# Fitting a nanobody to a glutaredoxin surface

How can protein loops grip a surface where oily side chains lie among charged ones? Covering nonpolar groups is generally favorable, but stripping water from a charge is costly unless a partner takes its place. That is the problem posed by this site on glutaredoxin from Desulforhopalus singaporensis, where helices, strands and loops meet.

The target sequence is: MAGSYPQIKLYAVSTCSHCRALMEFLQQNRLPFEFVYVDELLGEERRDTIKKVKQVNKRCSFPTTVIGEAVVVGFKEDELKEVLGI

The starting binder, a nanobody, is: DVQLVESGGGLVNPGGSLRLSCAASGRTFSEYVFGWFRQAPGKEREFVVAIFRDGFTKDAVSLEGRFTISRDNAKNTVYLQINSLRPEDTAVYYCASRRRLSIILGGRPEDFDYWGQGTLVTVSS

The two are predicted to dock like this:
Amino acid sequence: MAGSYPQIKLYAVSTCSHCRALMEFLQQNRLPFEFVYVDELLGEERRDTIKKVKQVNKRCSFPTTVIGEAVVVGFKEDELKEVLGI
Amino acid sequence: DVQLVESGGGLVNPGGSLRLSCAASGRTFSEYVFGWFRQAPGKEREFVVAIFRDGFTKDAVSLEGRFTISRDNAKNTVYLQINSLRPEDTAVYYCASRRRLSIILGGRPEDFDYWGQGTLVTVSS
């Protein structure tokens, strides 16, 4: 049902073309998401956010997309479609 | 600091189009995220669309792509193109800016630091 739609959280870097492409993919599919440009965070908030990314992606690479309990590392369109059911 | 001044509001017919302008003055224009919000009578201020430093744009899903933001760095101006206007689009439209962005959950007013005074758009019924 519509109310069971998983939350999408994207960890990105503002200079990353793959991050840009993933964000455009989500927007073209009219999927609500939240995101953060990690490189634009400061001080403790940046450090804490990097720790969160490493907890789900040891390489701390971008983009890293958390969809409910699933994690997709990189812009993997086929994997994203499968996880999102689209 | 940046100062924002909106213009281009007015009375329009349903189905029409309108382009709003937001002139930004002050410090470096290219360092800011810009957004548009609107506030209809008796309602809370609502996110419409934002444009980020890298040119990425994000609109409110509920507005179905009828609102397009753009920026002209040479003129230090941000634009809002509104298409297929409906009576429910009647609102005061606000330009807003922020130098940095952490997380946007549908574009909250609290995420933006600087605001214009607003420009009224009225769509006749």
């Amino acid at each position: 049902m519509a109310g069971s739609y998983p939350q999408i959280k994207l960890y990105a870097v503002s200079t990353c073309s793959h991050c840009r492409a993933l964000m455009e993919f989500l927007q073209q599919n009219r999927l609500p998401f939240e995101f953060v440009y990690v490189d634009e965070l400061l001080g403790e908030e940046r450090r804490d956010t990097i720790k969160k990314v490493k907890q789900v992606n040891k390489r701390c690479s971008f983009p890293t997309t958390v969809i409910g309990e699933a994690v997709v590392v990189g812009f993997k369109e086929d994997e994203l479609k499968e996880v999102l059911g689209i | 600091d940046v100062q924002l001044v909106e213009s281009g509001g007015g009375l329009v017919n349903p189905g029409g189009s309108l382009r709003l302008s937001c002139a930004a003055s002050g410090r470096t224009f290219s360092e800011y995220v810009f957004g548009w919000f609107r506030q209809a009578p008796g309602k809370e201020r609502e996110f419409v669309v934002a444009i980020f430093r890298d040119g990425f744009t994000k609109d409110a899903v509920s507005l179905e792509g009828r609102f397009t933001i753009s920026r002209d760095n040479a003129k230090n101006t941000v634009y809002l193109q509104i298409n297929s206007l409906r009576p429910e689009d009647t609102a005061v439209y606000y330009c807003a800016s922020r130098r940095r962005l952490s997380i946007i959950l549908g574009g909250r007013p609290e995420d933006f630091d600087y605001w214009g005074q607003g420009t009224l758009v009225t769509v006749s019924s």

Every structure and binding outcome here comes from computation, and none from measurement. Nanobody positions are numbered sequentially, without an antibody numbering scheme. Substitutions are always in the binder, and each mutant is compared with the reference, the best design up to that point.

## CDR2 and CDR3 at the target's strands

What happens with K to V at position 58, where the CDR2 lysine rests against target F33 and F35? The substitution is predicted to impair binding, and the starting design remains the reference. The mutant has no reliable placement on the target, so contacts cannot explain the loss. Perhaps valine, short and branched near the backbone, lacks the necessary reach.

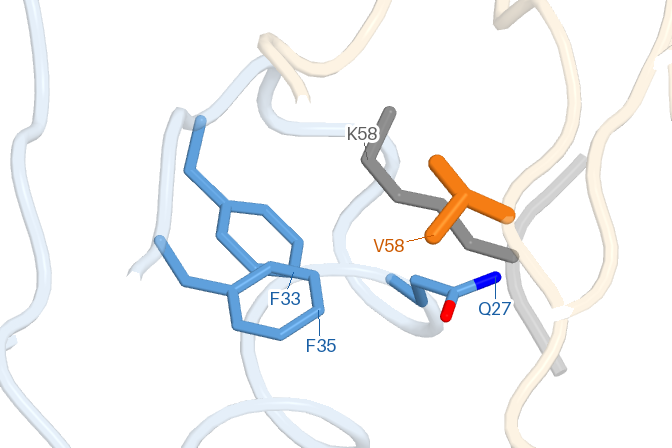
K to V at position 58 near target Q27, F33 and F35, with the old side chain gray, the new one orange and target residues blue. Throughout, dashed lines are the polar contacts of just the one model drawn; some don't hold up in repeat predictions, and the text doesn't count them.

In CDR3, I103 lies against target V36, while I104 only grazes target E34 and F35. What follows from I to K at position 103 together with I to W at position 104? The result is a large predicted gain, and this mutant becomes the reference. K103 lies along target V36, L41 and E45, forming a salt bridge with E45. W104 rests on target F35, and their backbones hydrogen-bond, as do those of binder S102 and target Y37. The loop probably now pairs with the target's strand, though this comparison cannot divide the credit between the substitutions.

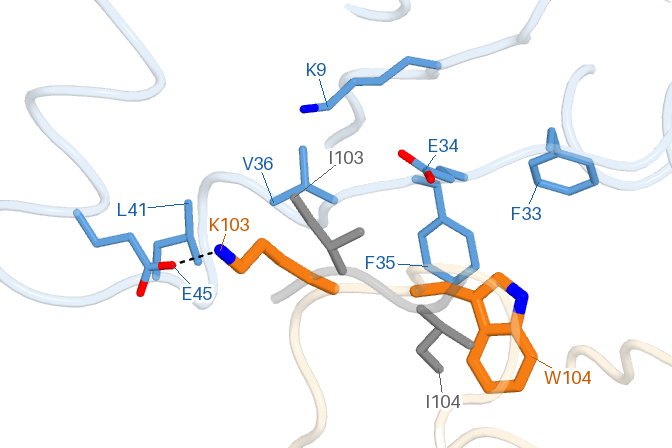
I to K at position 103 and I to W at position 104, with target residues including F35, V36, L41 and E45.

Binder R53 forms a salt bridge with target E40, which S102 also touches beside its backbone bond to target Y37. How does R to H at position 53 fare alongside S to K at position 102? The calculation disfavors the pair. H53 finds no lasting partner, and K102 keeps the backbone bond and reaches target L41, which K103 lets go. Either the missing salt bridge or crowding between lysines could be responsible.

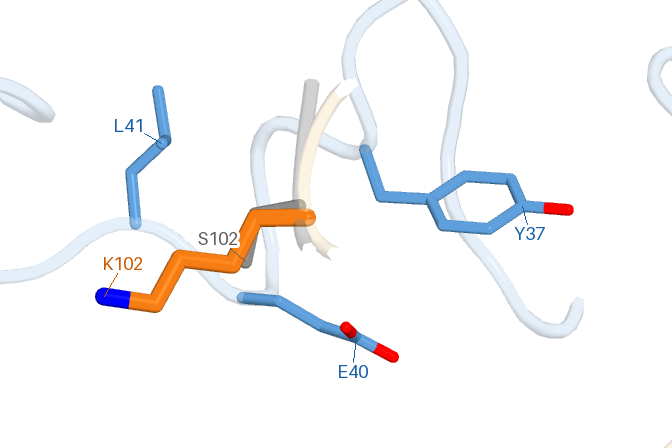
S to K at position 102, with target Y37, E40 and L41.

Binder L105 leans on target E34, so what does L to R at position 105 do? It is predicted to be neutral, and the reference stays. Arginine touches E34 without forming a salt bridge: neighboring opposite charges do not necessarily pair.

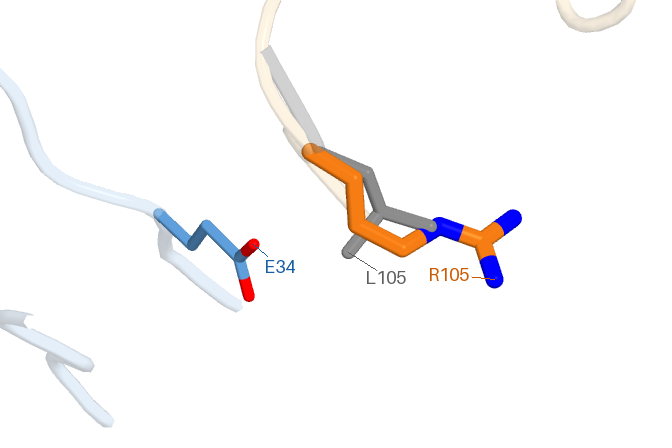
L to R at position 105, with target E34.

## Between the target's helices and strands

Binder F56 nestles against target R20, M23, E24 and F33, whereas L101 hardly meets target E40. What comes of F to L at position 56 with L to F at position 101? A large predicted loss follows. L56 retains only R20 and M23, and F101 merely brushes target Y37 and E40. Losing the broad ring at 56 is the likelier cause, although neither change is isolated.

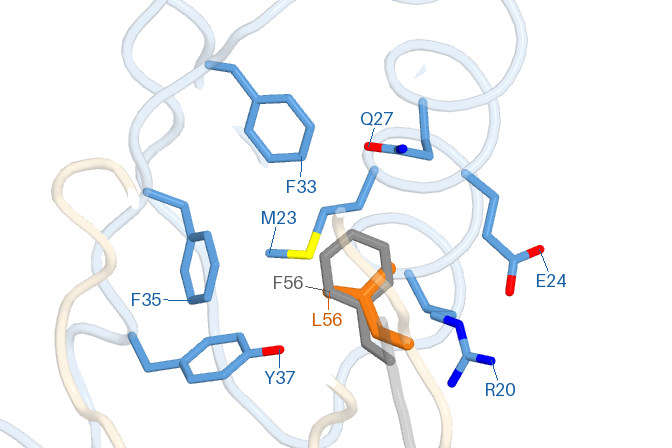
F to L at position 56, with target residues including R20, M23, E24 and F33.

Suppose the mutant instead carries F to D at position 56, in that same niche, and S to D at position 102, beside target Y37 and E40. How does it compare? It is strongly disfavored by the calculation, which yields no trustworthy complex. Plausibly, the small charged aspartate is a poor replacement for a ring against methionine and phenylalanine.

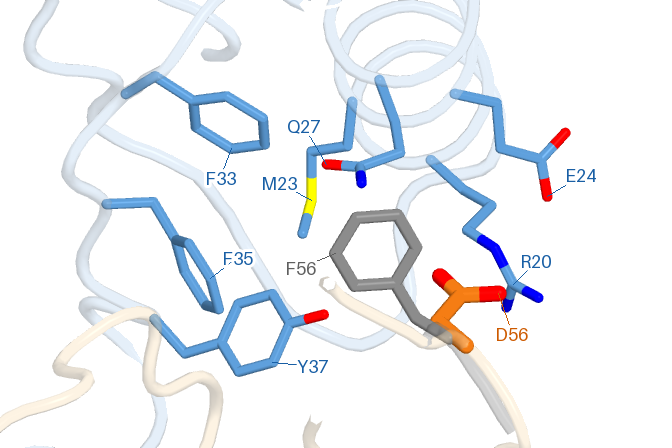
F to D at position 56, laid onto the earlier design's pose, with target residues including R20, M23 and F33.

What about S to D at position 102 alone, again replacing the serine next to target Y37 and E40? This is predicted to be deleterious, though less so than the double mutant. The backbone bond survives and target L41 comes into contact, but the carboxylate sits near target E45, where repulsion is likely. The milder loss suggests that aspartate 56 adds damage of its own.

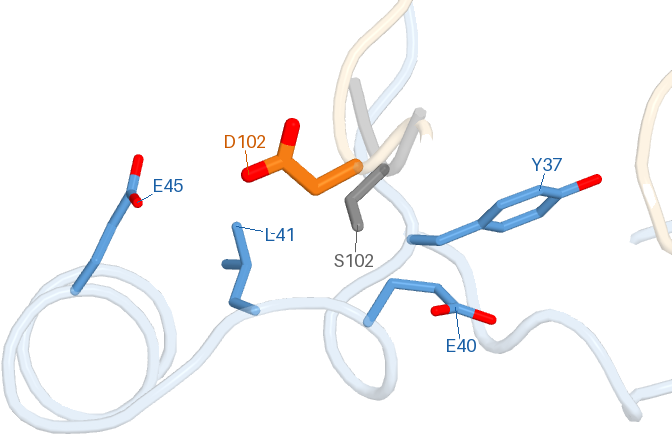
S to D at position 102, with target Y37, E40, L41 and E45.

## Along the CDR2 loop

Binder G55 makes only glancing contact with target R20. Does G to Q at position 55 matter? Predicted binding is essentially unchanged, so the reference stands. Glutamine makes no persistent target contact, and binder F56 slips away from target E24 at no evident cost.

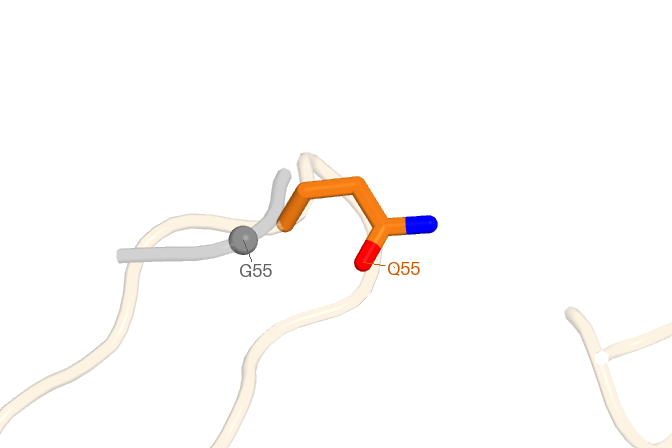
G to Q at position 55, with no target residue close enough to be drawn.

What is the effect of D to S at position 59, where the aspartate forms a salt bridge with target R30? The calculation is indifferent, and the aspartate stays. The salt bridge gives way to a backbone hydrogen bond with target Q27. That bond may compensate, or the bridge may contribute little.

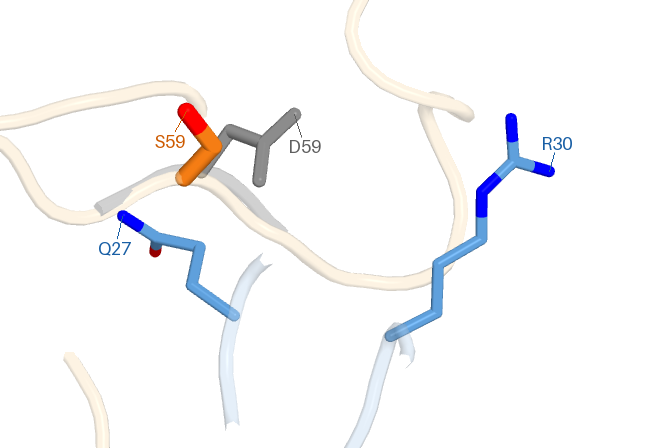
D to S at position 59, with target Q27 and R30.

Binder D54 holds target R20 through a salt bridge and a backbone hydrogen bond, and also hydrogen-bonds to target Y37. What happens with D to R at position 54 plus G to Y at position 55, on the fringe of R20? Binding is predicted to suffer greatly, and no dependable pose emerges. Setting arginine against arginine is the probable culprit. Position 55 tolerates glutamine, but the bulkier tyrosine could still share the blame.

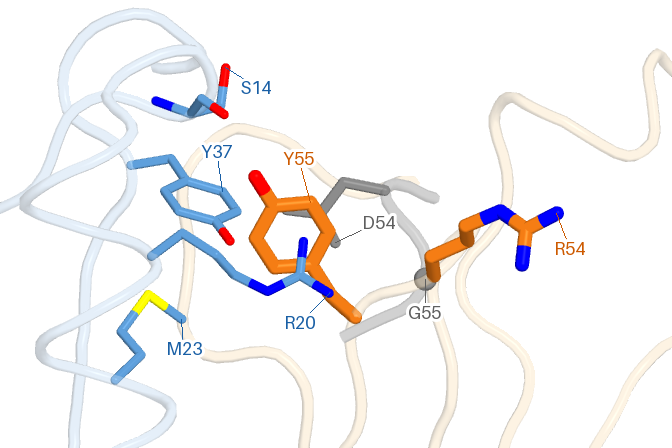
D to R at position 54 and G to Y at position 55, laid onto the earlier design's pose, with target S14, R20, M23 and Y37.

## Around the target's F33 and F35

Binder F52 sits against target F35. How is F to Y at position 52, which adds just a hydroxyl, received? It brings a predicted loss. The ring still meets F35, and new contacts appear, from K58 to the target F33 backbone and from W104 to target K9 and Y11. However, S102 loses target Y37 and E40, and K103 loses target V36. The hydroxyl seems to shift CDR3 away from its strand pairing.

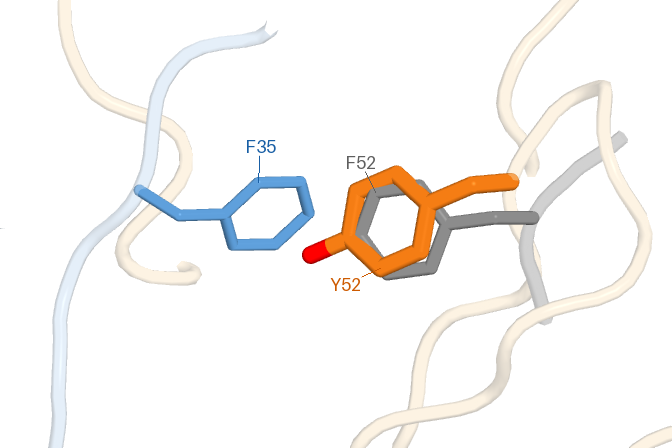
F to Y at position 52, with target F35.

In the current reference, K58 hydrogen-bonds to target Q27 and lies against both Q27 and F33. What does K to L at position 58 bring? It is predicted to improve binding, and the mutant becomes the reference. Leucine gives up the hydrogen bond but keeps both packing partners, probably covering them without the cost of partly burying a charge. It also reaches farther than valine, although valine was tried with the original CDR3.

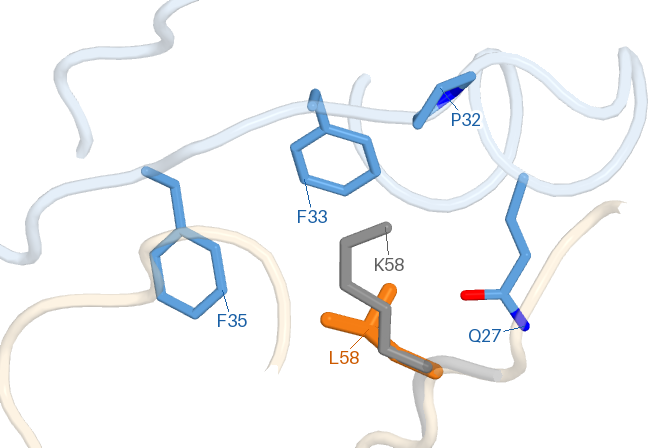
K to L at position 58, with target Q27, P32, F33 and F35.

Next comes L to S at position 58, beside target Q27 and F33, with K to M at position 103, where lysine touches target V36 and L41 and pairs with E45. How do they fare? Together they are predicted to be deleterious. S58 scarcely reaches Q27, and M103 keeps only V36, although binder F56 picks up target F33. Lost packing and the lost salt bridge may both contribute.

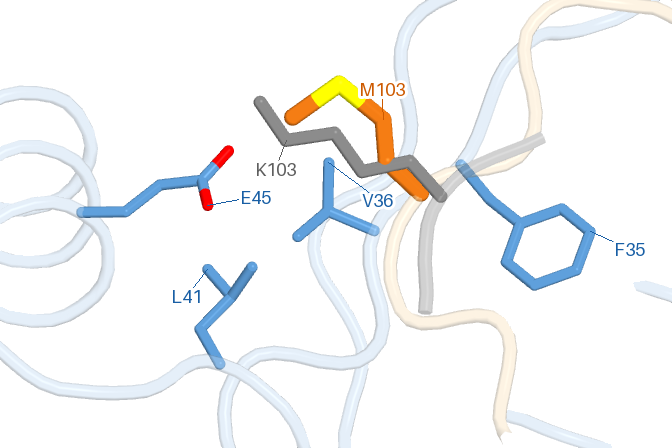
K to M at position 103, with target F35, V36, L41 and E45.

## CDR3 and the far end of CDR2

With leucine now at 58, how does L to R at position 105, against target E34, turn out? Again there is no appreciable predicted change, and L105 is kept. Arginine still only rests on E34, while K103 packs additionally against target E45. This position appears tolerant of both side chains.

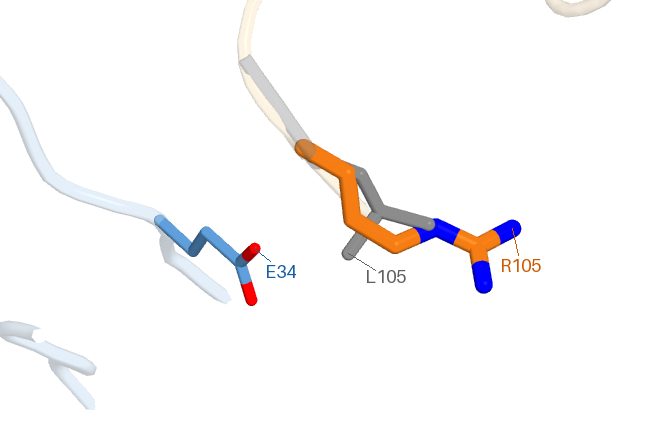
L to R at position 105 in the leucine 58 design, with target E34.

Binder W104 meets target F35 through both side chain and backbone. What does W to I at position 104, restoring the original residue, do? The predicted loss is large, and the binder can no longer be placed with confidence. This single substitution shows how much the modelled interface depends on tryptophan, whose broad ring probably steadies the backbone pairing. Lysine 103 is not enough without it.

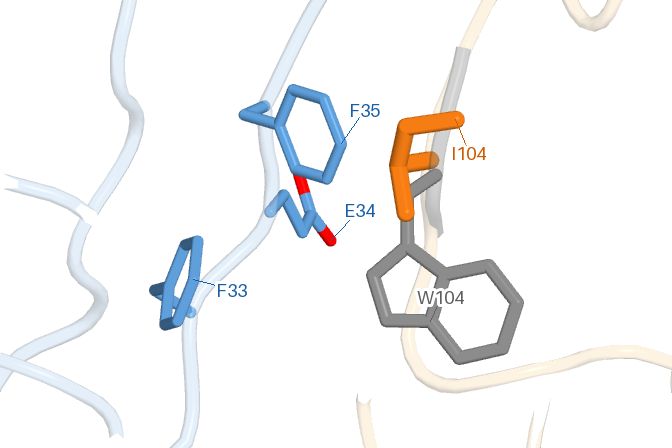
W to I at position 104, with target F33, E34 and F35.

Binder D59 pairs with target R30, and K103 with target E45 while touching V36 and L41. What results from D to L at position 59 and K to L at position 103? The calculation disfavors this mutant. Both salt bridges disappear, as does the backbone bond from binder A60 to R30. L59 makes a backbone bond to target Q27, and L103 retains only V36. Since serine at 59 was neutral, suspicion falls on position 103, without proof.

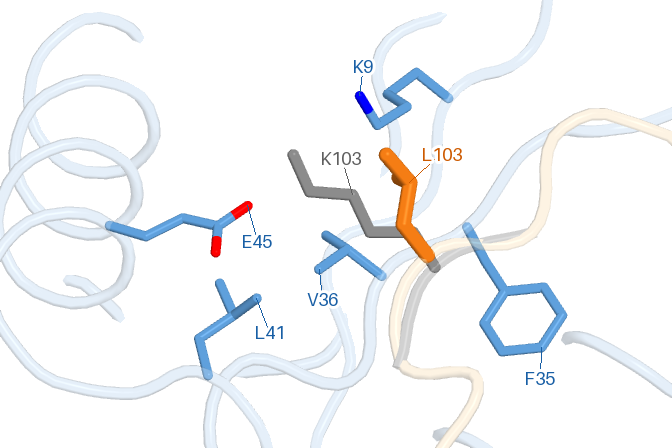
K to L at position 103, with target residues including V36, L41 and E45.

Binder T57 only skims target Q27. Does T to D at position 57 make a difference? It is predicted to be neutral and is not carried forward. Aspartate stays just as peripheral. Elsewhere, S102 gains a hydrogen bond to the target E40 backbone and K103 packs on target E45, while L58 loses target F33, shifts that may cancel.

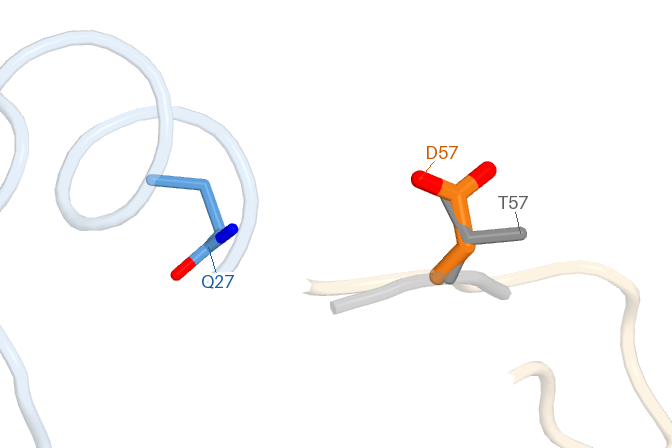
T to D at position 57, with target Q27.

What about S to A at position 102, where serine touches target E40 and bonds through its backbone to target Y37? The substitution is predicted to be beneficial and gives a new reference. Alanine preserves both contacts and adds target L41. Lysine and aspartate reach L41 too, so that contact alone is no explanation. More likely, a small nonpolar group fits here without burying a hydroxyl or a charge.

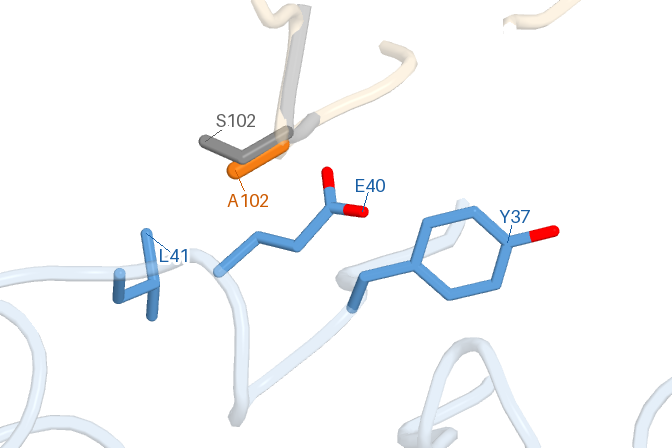
S to A at position 102, with target Y37, E40 and L41.

## What the target asks of a binder

The best design overall carries L58, A102, K103 and W104. Its interface is confidently modelled, and its predicted binding is far better than that of the starting nanobody.

Its sequence is: DVQLVESGGGLVNPGGSLRLSCAASGRTFSEYVFGWFRQAPGKEREFVVAIFRDGFTLDAVSLEGRFTISRDNAKNTVYLQINSLRPEDTAVYYCASRRRLAKWLGGRPEDFDYWGQGTLVTVSS

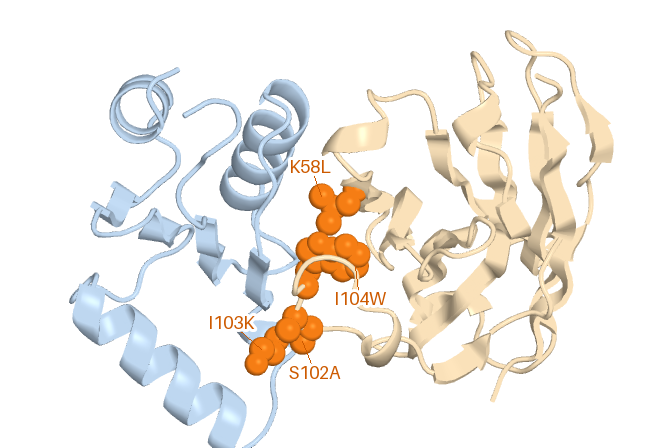
The whole final complex, with the target pale blue, the binder pale orange and side chains that differ from the start as orange spheres.

The predictions favor a CDR3 that pairs its backbone with target F35 and Y37. That means tryptophan at 104, a small nonpolar residue at 102 and, on evidence from paired substitutions only, lysine at 103 to span target V36 and L41 and reach E45.

In CDR2, they favor phenylalanine at 52 against target F35 and leucine at 58 against target Q27 and F33. Double mutants also suggest keeping the F56 ring against target R20, M23 and F33, the D54 acid facing R20, and R53 facing E40. Positions 55, 57, 59 and 105 each tolerate a polar or charged replacement without a predicted gain.

The calculations argue against a hydroxyl on the ring at 52, a charge at 102, isoleucine at 104 and short side chains at 58. Like charges near target R20 or E45 also appear best avoided.